# A nanobody against a clostridial HypC/HybG/HupF chaperone

The starting design is a nanobody set against a HypC/HybG/HupF family hydrogenase formation chaperone from Clostridium. All structures and binding outcomes here are computed predictions, not measurements.

Target: MGITIPLKVIEIKGNEAVGEINGMRKNVRIDFIDSLEEGDYILINSGVALNKVSKKDALEIKEYMDSMSKL

Starting design: QVQLVESGGGSVQAGGSLRLSCAASGSISGIFLMGWYRQAPGKQRELVAAIFSDGSTSYADFVKGRFTISRDNAKNTVYLQMNSLKPEDTAVYYCKAIQLASSSRGTSSSYWGQGTQVTVSS

Folding the sequences together gives this model.
């Protein structure tokens, strides 16, 4: 299973978006997400946005994932 | 929507053990993670442990090695086994779930339990 990570949406162009995590930008496909806006948060896997998540939930998911990577 | 019911709290002496349970019910499809937070009087609520839908786990540094999170999918229940308890573990422990939307138009929702008191005496 590929890793699912949260990104903040910076820019949207059609069926693609630029998302950001930890200062790094990633291009992603957003074909499965309706009503996405800049500033929204998404969960992605393998370059594809799977779900929109609230900012609060995205930051909490990131906090948990940061804790896992500290080993 | 999603109801979370914690149980297993109580009072123990330092060095003791407790097992917390959090049972999820209602519309539980799409739960991405379930986890535990705690809040001691006068302190901010803090992450303790979480288990993701893929079974991976995450622990706060202060509890690593003493606590173990696990899940029984048949019962939709998450457990926190707490060993070698210390007085500084005294807090209200809250269960939390983050649920992803089932539609392309929705966003995530989070749910909290009511909390269960854990008190560790020296």
């Amino acid at each position: 299973m590929g890793i699912t990570i949260p990104l903040k949406v910076i820019e949207i162009k059609g069926n693609e978006a630029v998302g950001e995590i930890n200062g790094m930008r990633k291009n992603v496909r957003i074909d499965f997400i309706d009503s996405l806006e800049e500033g929204d948060y998404i969960l992605i896997n393998s370059g594809v946005a799977l779900n929109k998540v609230s900012k609060k939930d995205a930051l909490e998911i990131k906090e948990y994932m940061d804790s896992m990577s500290k080993l | 929507q999603v109801q979370l019911v914690e149980s297993g709290g109580g009072s123990v002496q330092a060095g003791g053990s407790l097992r917390l349970s959090c049972a999820a019910s209602g519309s539980i499809s799409g739960i991405f993670l379930m986890g535990w937070y705690r809040q001691a009087p006068g302190k901010q609520r803090e992450l303790v442990a979480a288990i993701f839908s893929d079974g991976s786990t995450s622990y706060a540094d202060f509890v690593k090695g003493r606590f173990t999170i696990s899940r029984d999918n048949a019962k939709n229940t998450v457990y926190l086994q707490m060993n070698s308890l210390k007085p500084e573990d005294t807090a209200v422990y809250y269960c939390k779930a983050i649920q992803l939307a089932s539609s392309s138009r929705g966003t995530s929702s989070s749910y909290w339990g009511q909390g269960t008191q854990v008190t560790v005496s020296s």

Numbering runs sequentially along each chain, with no antibody scheme. The binder's CDR1, CDR2 and framework cradle a target helix bearing Ile61, Tyr64 and Met68. CDR3 meets that helix's acidic Asp57 and Glu60, then follows the target strand at Asn51 and Lys52.

## CDR1 and its neighbouring loops

Round 1 swaps glycine 35 to serine and isoleucine 98 to threonine, which is predicted to weaken binding greatly. Gly35 grazes target Tyr64 and Ile98 rests on target Asp57 and Ile61, but the variant finds no reliable pose. Crowding at 35 or lost hydrophobic surface at 98 could be responsible.

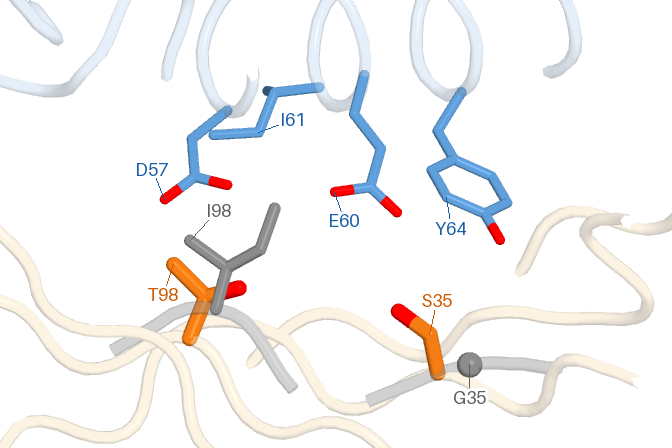
Ile98 to threonine and Gly35 to serine, with old side chains gray, new ones orange, and target Asp57, Glu60, Ile61 and Tyr64 blue. These views use one predicted model apiece and draw its polar contacts as dashes; a bond that most other predictions lack is treated as absent in the text.

Round 2 changes phenylalanine 32 to tyrosine, and the variant is predicted to bind about as well as the running best. The ring stays against target Leu43 and Ile61, while its packing with target Thr4 becomes a hydrogen bond. Binder Tyr37 also bonds to target Glu60. The extra polar contacts bring no clear gain, and the starting design stays.

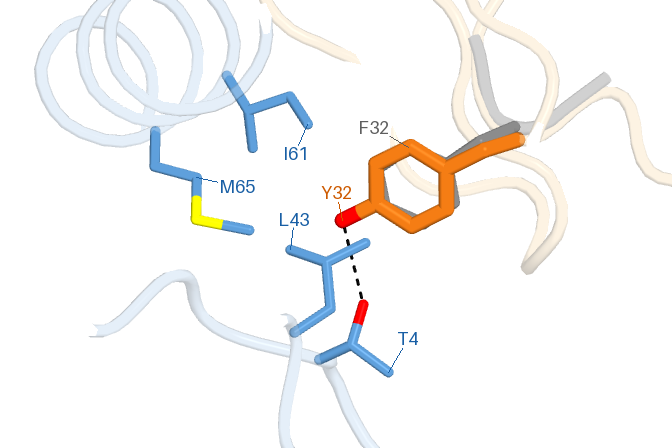
Phe32 to tyrosine, with target Thr4, Leu43, Ile61 and Met65.

In round 3, with tyrosine 59 to valine and serine 110 to aspartate, the binder is expected to bind far less tightly. The original residues only brush target Ser67 and Asp57, respectively, yet the variant cannot be placed with confidence. Repulsion between Asp110 and target Asp57 is plausible, though neither swap is isolated.

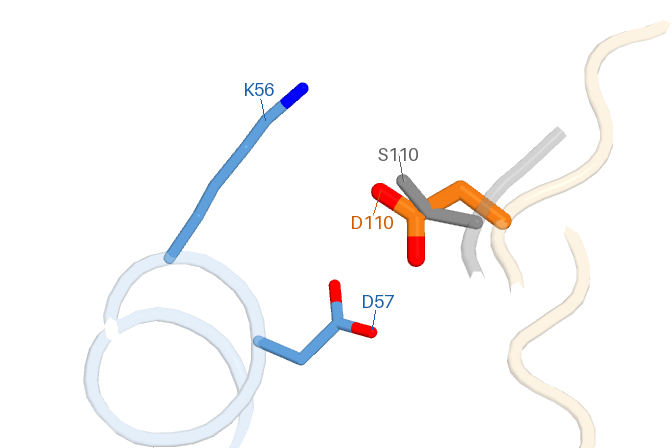
Ser110 to aspartate, with target Lys56 and Asp57.

With methionine 34 to valine in round 4, predicted affinity rises. Neither side chain holds a lasting target contact, and the only addition, binder Lys96 nearing the like-charged target Lys56, does not explain the gain. Valine may support CDR1 from within the fold. It joins the running best.

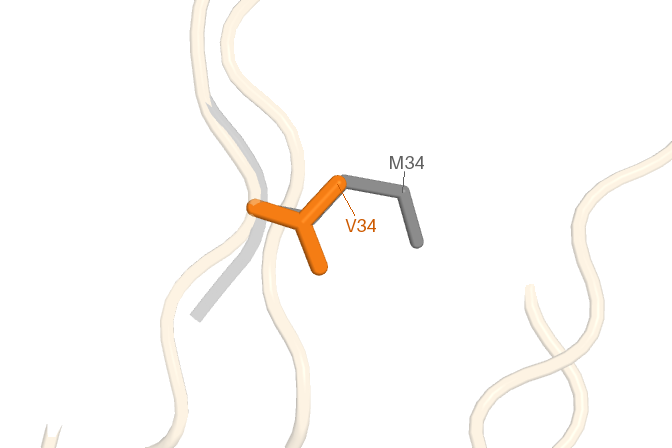
Met34 to valine, with no target residue near enough to draw.

Round 5 swaps phenylalanine 32 to tyrosine and isoleucine 98 to tyrosine, which is predicted to strengthen binding. Tyr32 keeps the old ring's contacts. Tyr98 still covers target Asp57 and Ile61 and adds a hydrogen bond to target Glu60, suiting a patch both greasy and acidic. Binder Phe52 trades target Tyr64 for Ile3, binder Leu100 shifts toward target Leu50, and binder Ser103 gains a backbone bond to target Asn51. Round 2 points toward Tyr98 as the cause, but that background lacked Val34. Both swaps are carried forward.

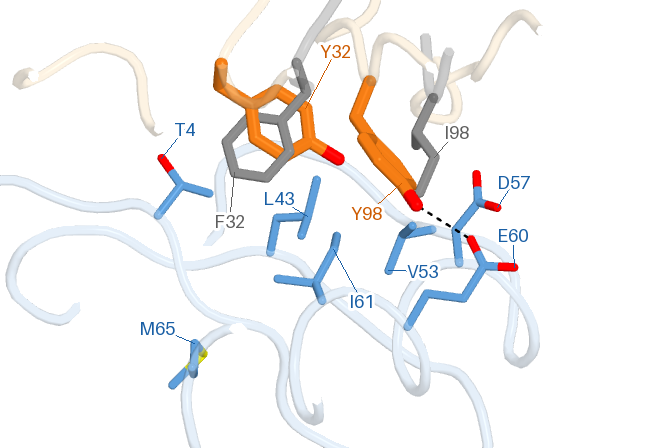
Phe32 and Ile98 to tyrosine, with target Thr4, Leu43, Val53, Asp57, Glu60, Ile61 and Met65.

## CDR2 and CDR3, along the helix and strand

Round 6 changes serine 58 to leucine and serine 104 to isoleucine, and the variant is predicted to bind far worse than the running best. The serines hydrogen-bond to the target backbone at Tyr64 and Phe32, respectively. Hydrocarbon side chains cannot do this, which may be why no dependable pose emerges.

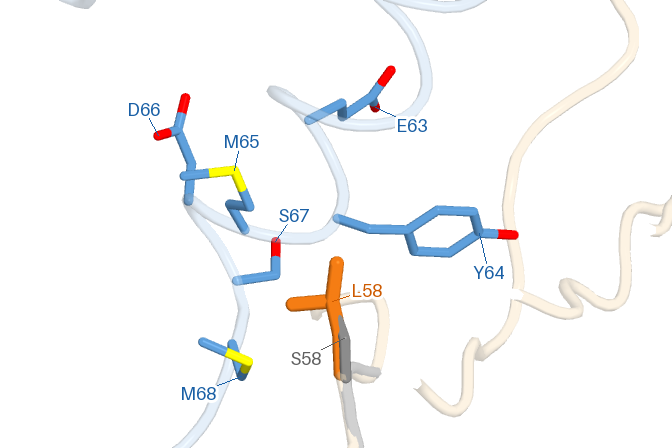
Ser58 to leucine, laid onto the earlier design's pose, with target Glu63 through Met68.

In round 7, with phenylalanine 52 to tryptophan and serine 108 to phenylalanine, much looser binding is expected. Trp52 keeps target Ile3, Met65 and Met68 and adds Tyr64. Phe108 spreads over target Leu43, Asn51, Val53 and Asp57 but loses serine's backbone pairing with target Lys52. Binder Tyr32 also leaves target Ile61. The added bulk seems to unseat existing contacts.

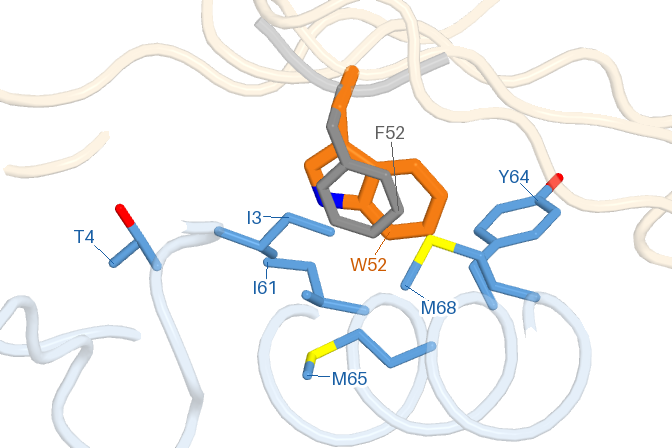
Phe52 to tryptophan, with target Ile3, Thr4, Ile61, Tyr64, Met65 and Met68.

With serine 108 to tyrosine in round 8, predicted affinity falls steeply. Serine fits against target Val53 while pairing with the backbone of target Lys52, whereas the tyrosine variant has no convincing pose. A ring probably prevents so close an approach.

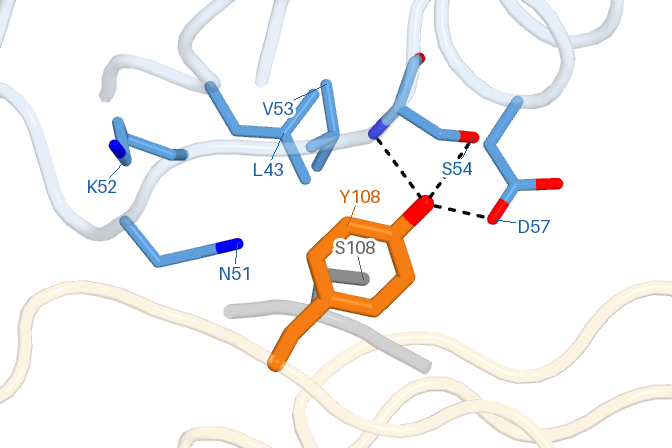
Ser108 to tyrosine, with target Leu43, Asn51 through Ser54, and Asp57.

Round 9 swaps serine 103 to glutamate, which is predicted to weaken binding. The backbone bond to target Asn51 fades to a glancing touch, suggesting that the loop shifts. A new salt bridge between binder Asp61 and target Lys70 does not compensate.

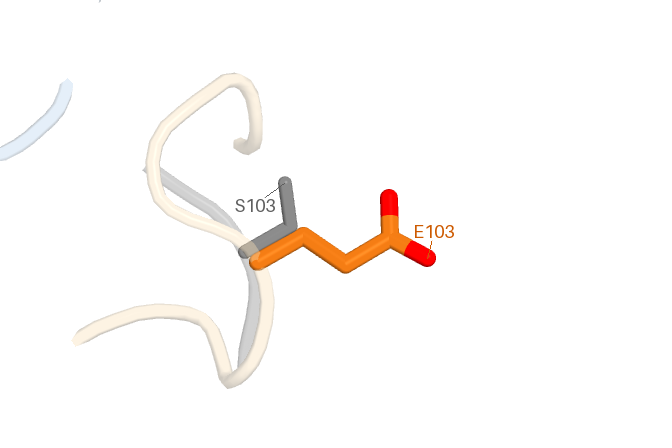
Ser103 to glutamate, with no target residue near enough to draw.

Round 10 changes serine 108 to isoleucine, and the prediction puts binding far below the running best. Serine's fit against target Lys52 and Val53 gives way to an uncertain pose. Branched and aromatic replacements fare alike, so size is the likely problem.

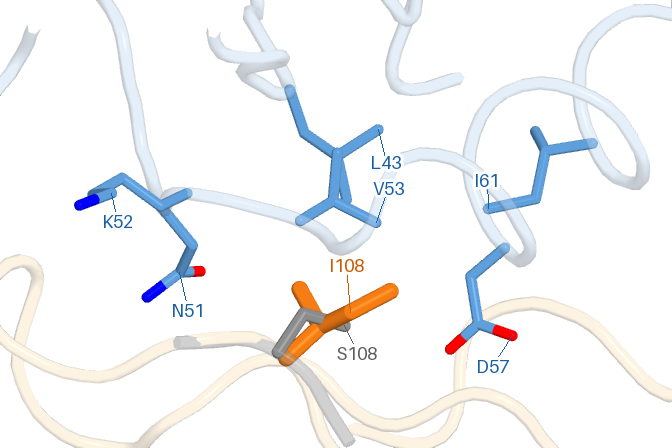
Ser108 to isoleucine, with target Leu43, Asn51, Lys52, Val53, Asp57 and Ile61.

## The acidic patch and the target's N-terminus

In round 11, with lysine 96 to isoleucine, the binder is expected to hold far less tightly. Lysine forms salt bridges with target Asp57 and Glu60, despite target Lys56 nearby. Without that charge the binder docks differently, putting Ile96 against target Phe32. The lysine appears to set the orientation.

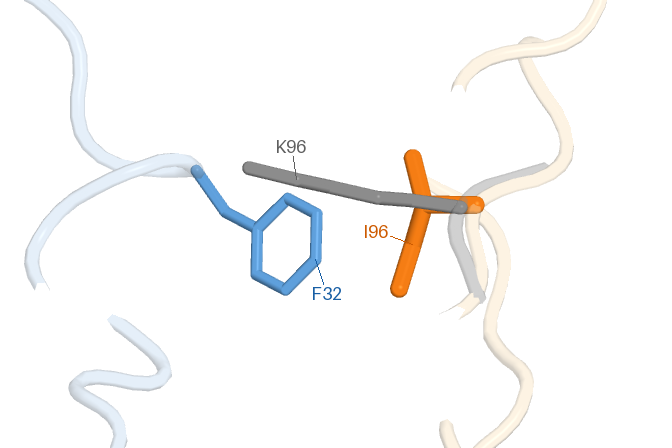
Lys96 to isoleucine, the old binder laid onto the new pose, with target Phe32.

With serine 110 to asparagine in round 12, computed affinity drops sharply. Ser110 hydrogen-bonds to target Asp57 in the running best, and the variant has no well-defined pose. Asparagine is neutral and can donate hydrogen bonds, so length or geometry may matter here, beyond the charge suspected in round 3.

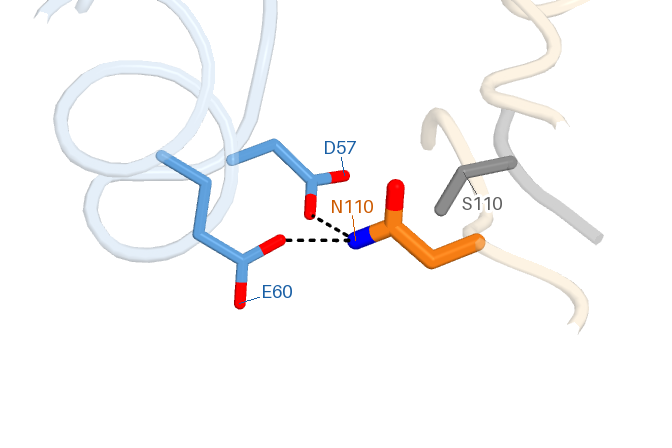
Ser110 to asparagine, with target Asp57 and Glu60.

Round 13 swaps aspartate 54 to proline in CDR2, which is predicted to strengthen binding. Aspartate only skims target Gly2 and Ile3, while proline settles against Ile3. A nonpolar ring suits that neighbour and may also stiffen the loop. Pro54 enters the running best.

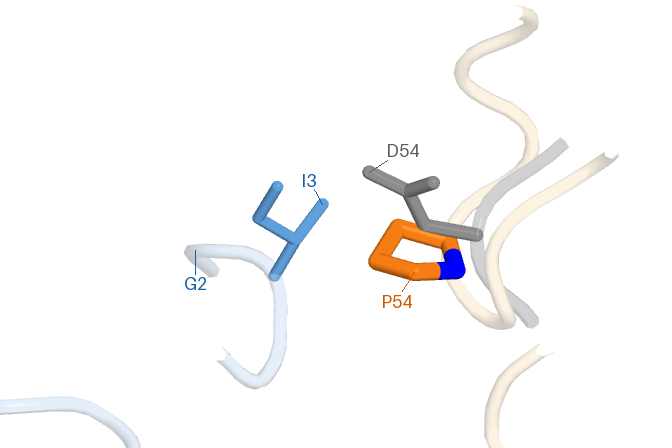
Asp54 to proline, with target Gly2 and Ile3.

## The helix face and the CDR3 tip

Round 14 changes alanine 50 to isoleucine and tyrosine 98 to lysine, and the variant is predicted to bind far worse than the running best. Ala50 lies against target Tyr64, and Tyr98 spans target Asp57, Glu60 and Ile61. No credible pose remains. Lysine could suit the acids, but losing the ring or crowding Tyr64 may outweigh that.

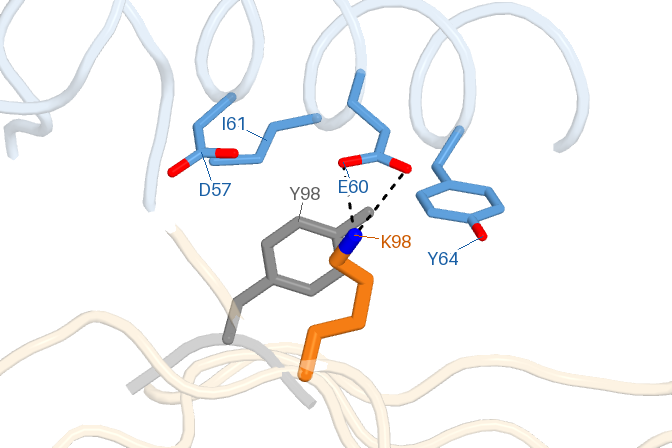
Tyr98 to lysine, with target Asp57, Glu60, Ile61 and Tyr64.

In round 15, with leucine 33 to isoleucine and serine 103 to glycine, far weaker binding is expected. Leu33 leans on target Ile61 and the Ser103 backbone bonds to target Asn51, but the variant's placement is unresolved. Altered branching or a floppier CDR3 could each contribute.

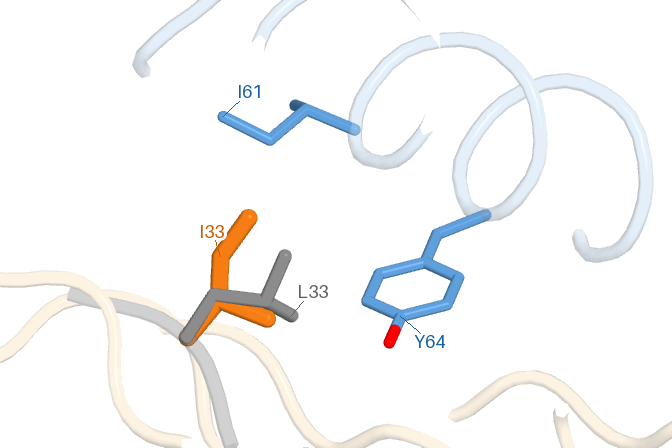
Leu33 to isoleucine, with target Ile61 and Tyr64.

With tyrosine 98 to glutamine and arginine 105 to serine in round 16, predicted affinity falls a long way. The swaps remove the ring over target Ile61 and the arginine's salt bridge with target Asp34. Either loss might explain the lack of a trustworthy pose.

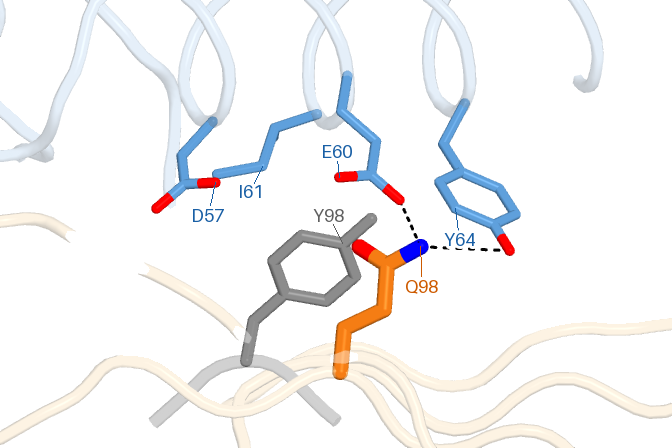
Tyr98 to glutamine, with target Asp57, Glu60, Ile61 and Tyr64.

Round 17 swaps tyrosine 98 to isoleucine and glycine 106 to serine, which is predicted to weaken binding greatly. Ile98 still covers target Asp57 and Ile61 but cannot bond to Glu60. Ser106 loses glycine's backbone bond to target Asn51 and only grazes Lys52. Binder Leu33 and Leu100 also change partners. The loop may need glycine's flexibility, though the swaps cannot be separated.

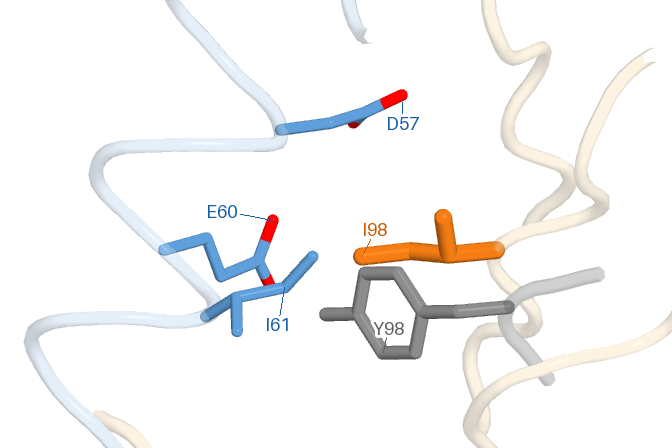
Tyr98 to isoleucine, with target Asp57, Glu60 and Ile61.

## What this target wants

The overall best is the round 13 design, carrying Tyr32, Val34, Pro54 and Tyr98. It is predicted to bind far better than the start, with a confidently modelled interface.

Final design: QVQLVESGGGSVQAGGSLRLSCAASGSISGIYLVGWYRQAPGKQRELVAAIFSPGSTSYADFVKGRFTISRDNAKNTVYLQMNSLKPEDTAVYYCKAYQLASSSRGTSSSYWGQGTQVTVSS

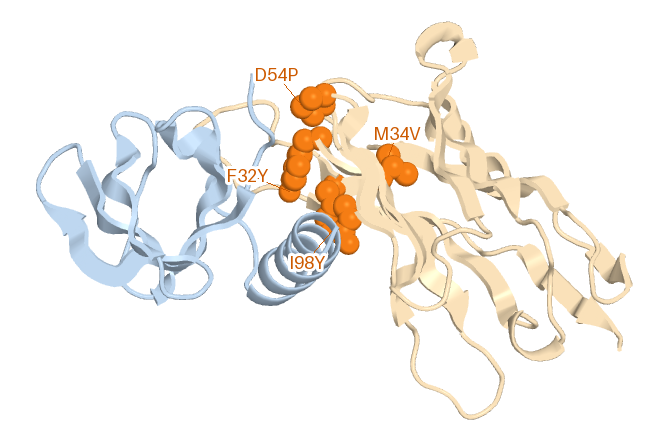
The final complex, target pale blue and binder pale orange, with side chains that differ from the start as orange spheres.

The predictions favor nonpolar cover for the target's helix and N-terminus: phenylalanine or tyrosine at binder position 32 against target Leu43 and Ile61, Phe52 over target Met65 and Met68, and Pro54 on target Ile3. Binder Tyr37, Leu47, Ala50 and Ser58 surround target Tyr64, while Val34 seems to help indirectly.

At target Asp57 and Glu60, they favor a positive charge at binder position 96, a small hydroxyl at 110 and, less certainly, tyrosine at 98. Along the target strand, they favor keeping binder Ser103, Gly106 and Ser108, whose backbones bond to target Asn51 or Lys52.

By these predictions, the things to avoid are bulk at binder position 108, a longer side chain at 110, glutamate at 103 and loss of the charge at 96. Extra packing is not expected to pay when it costs the close backbone fit of CDR3.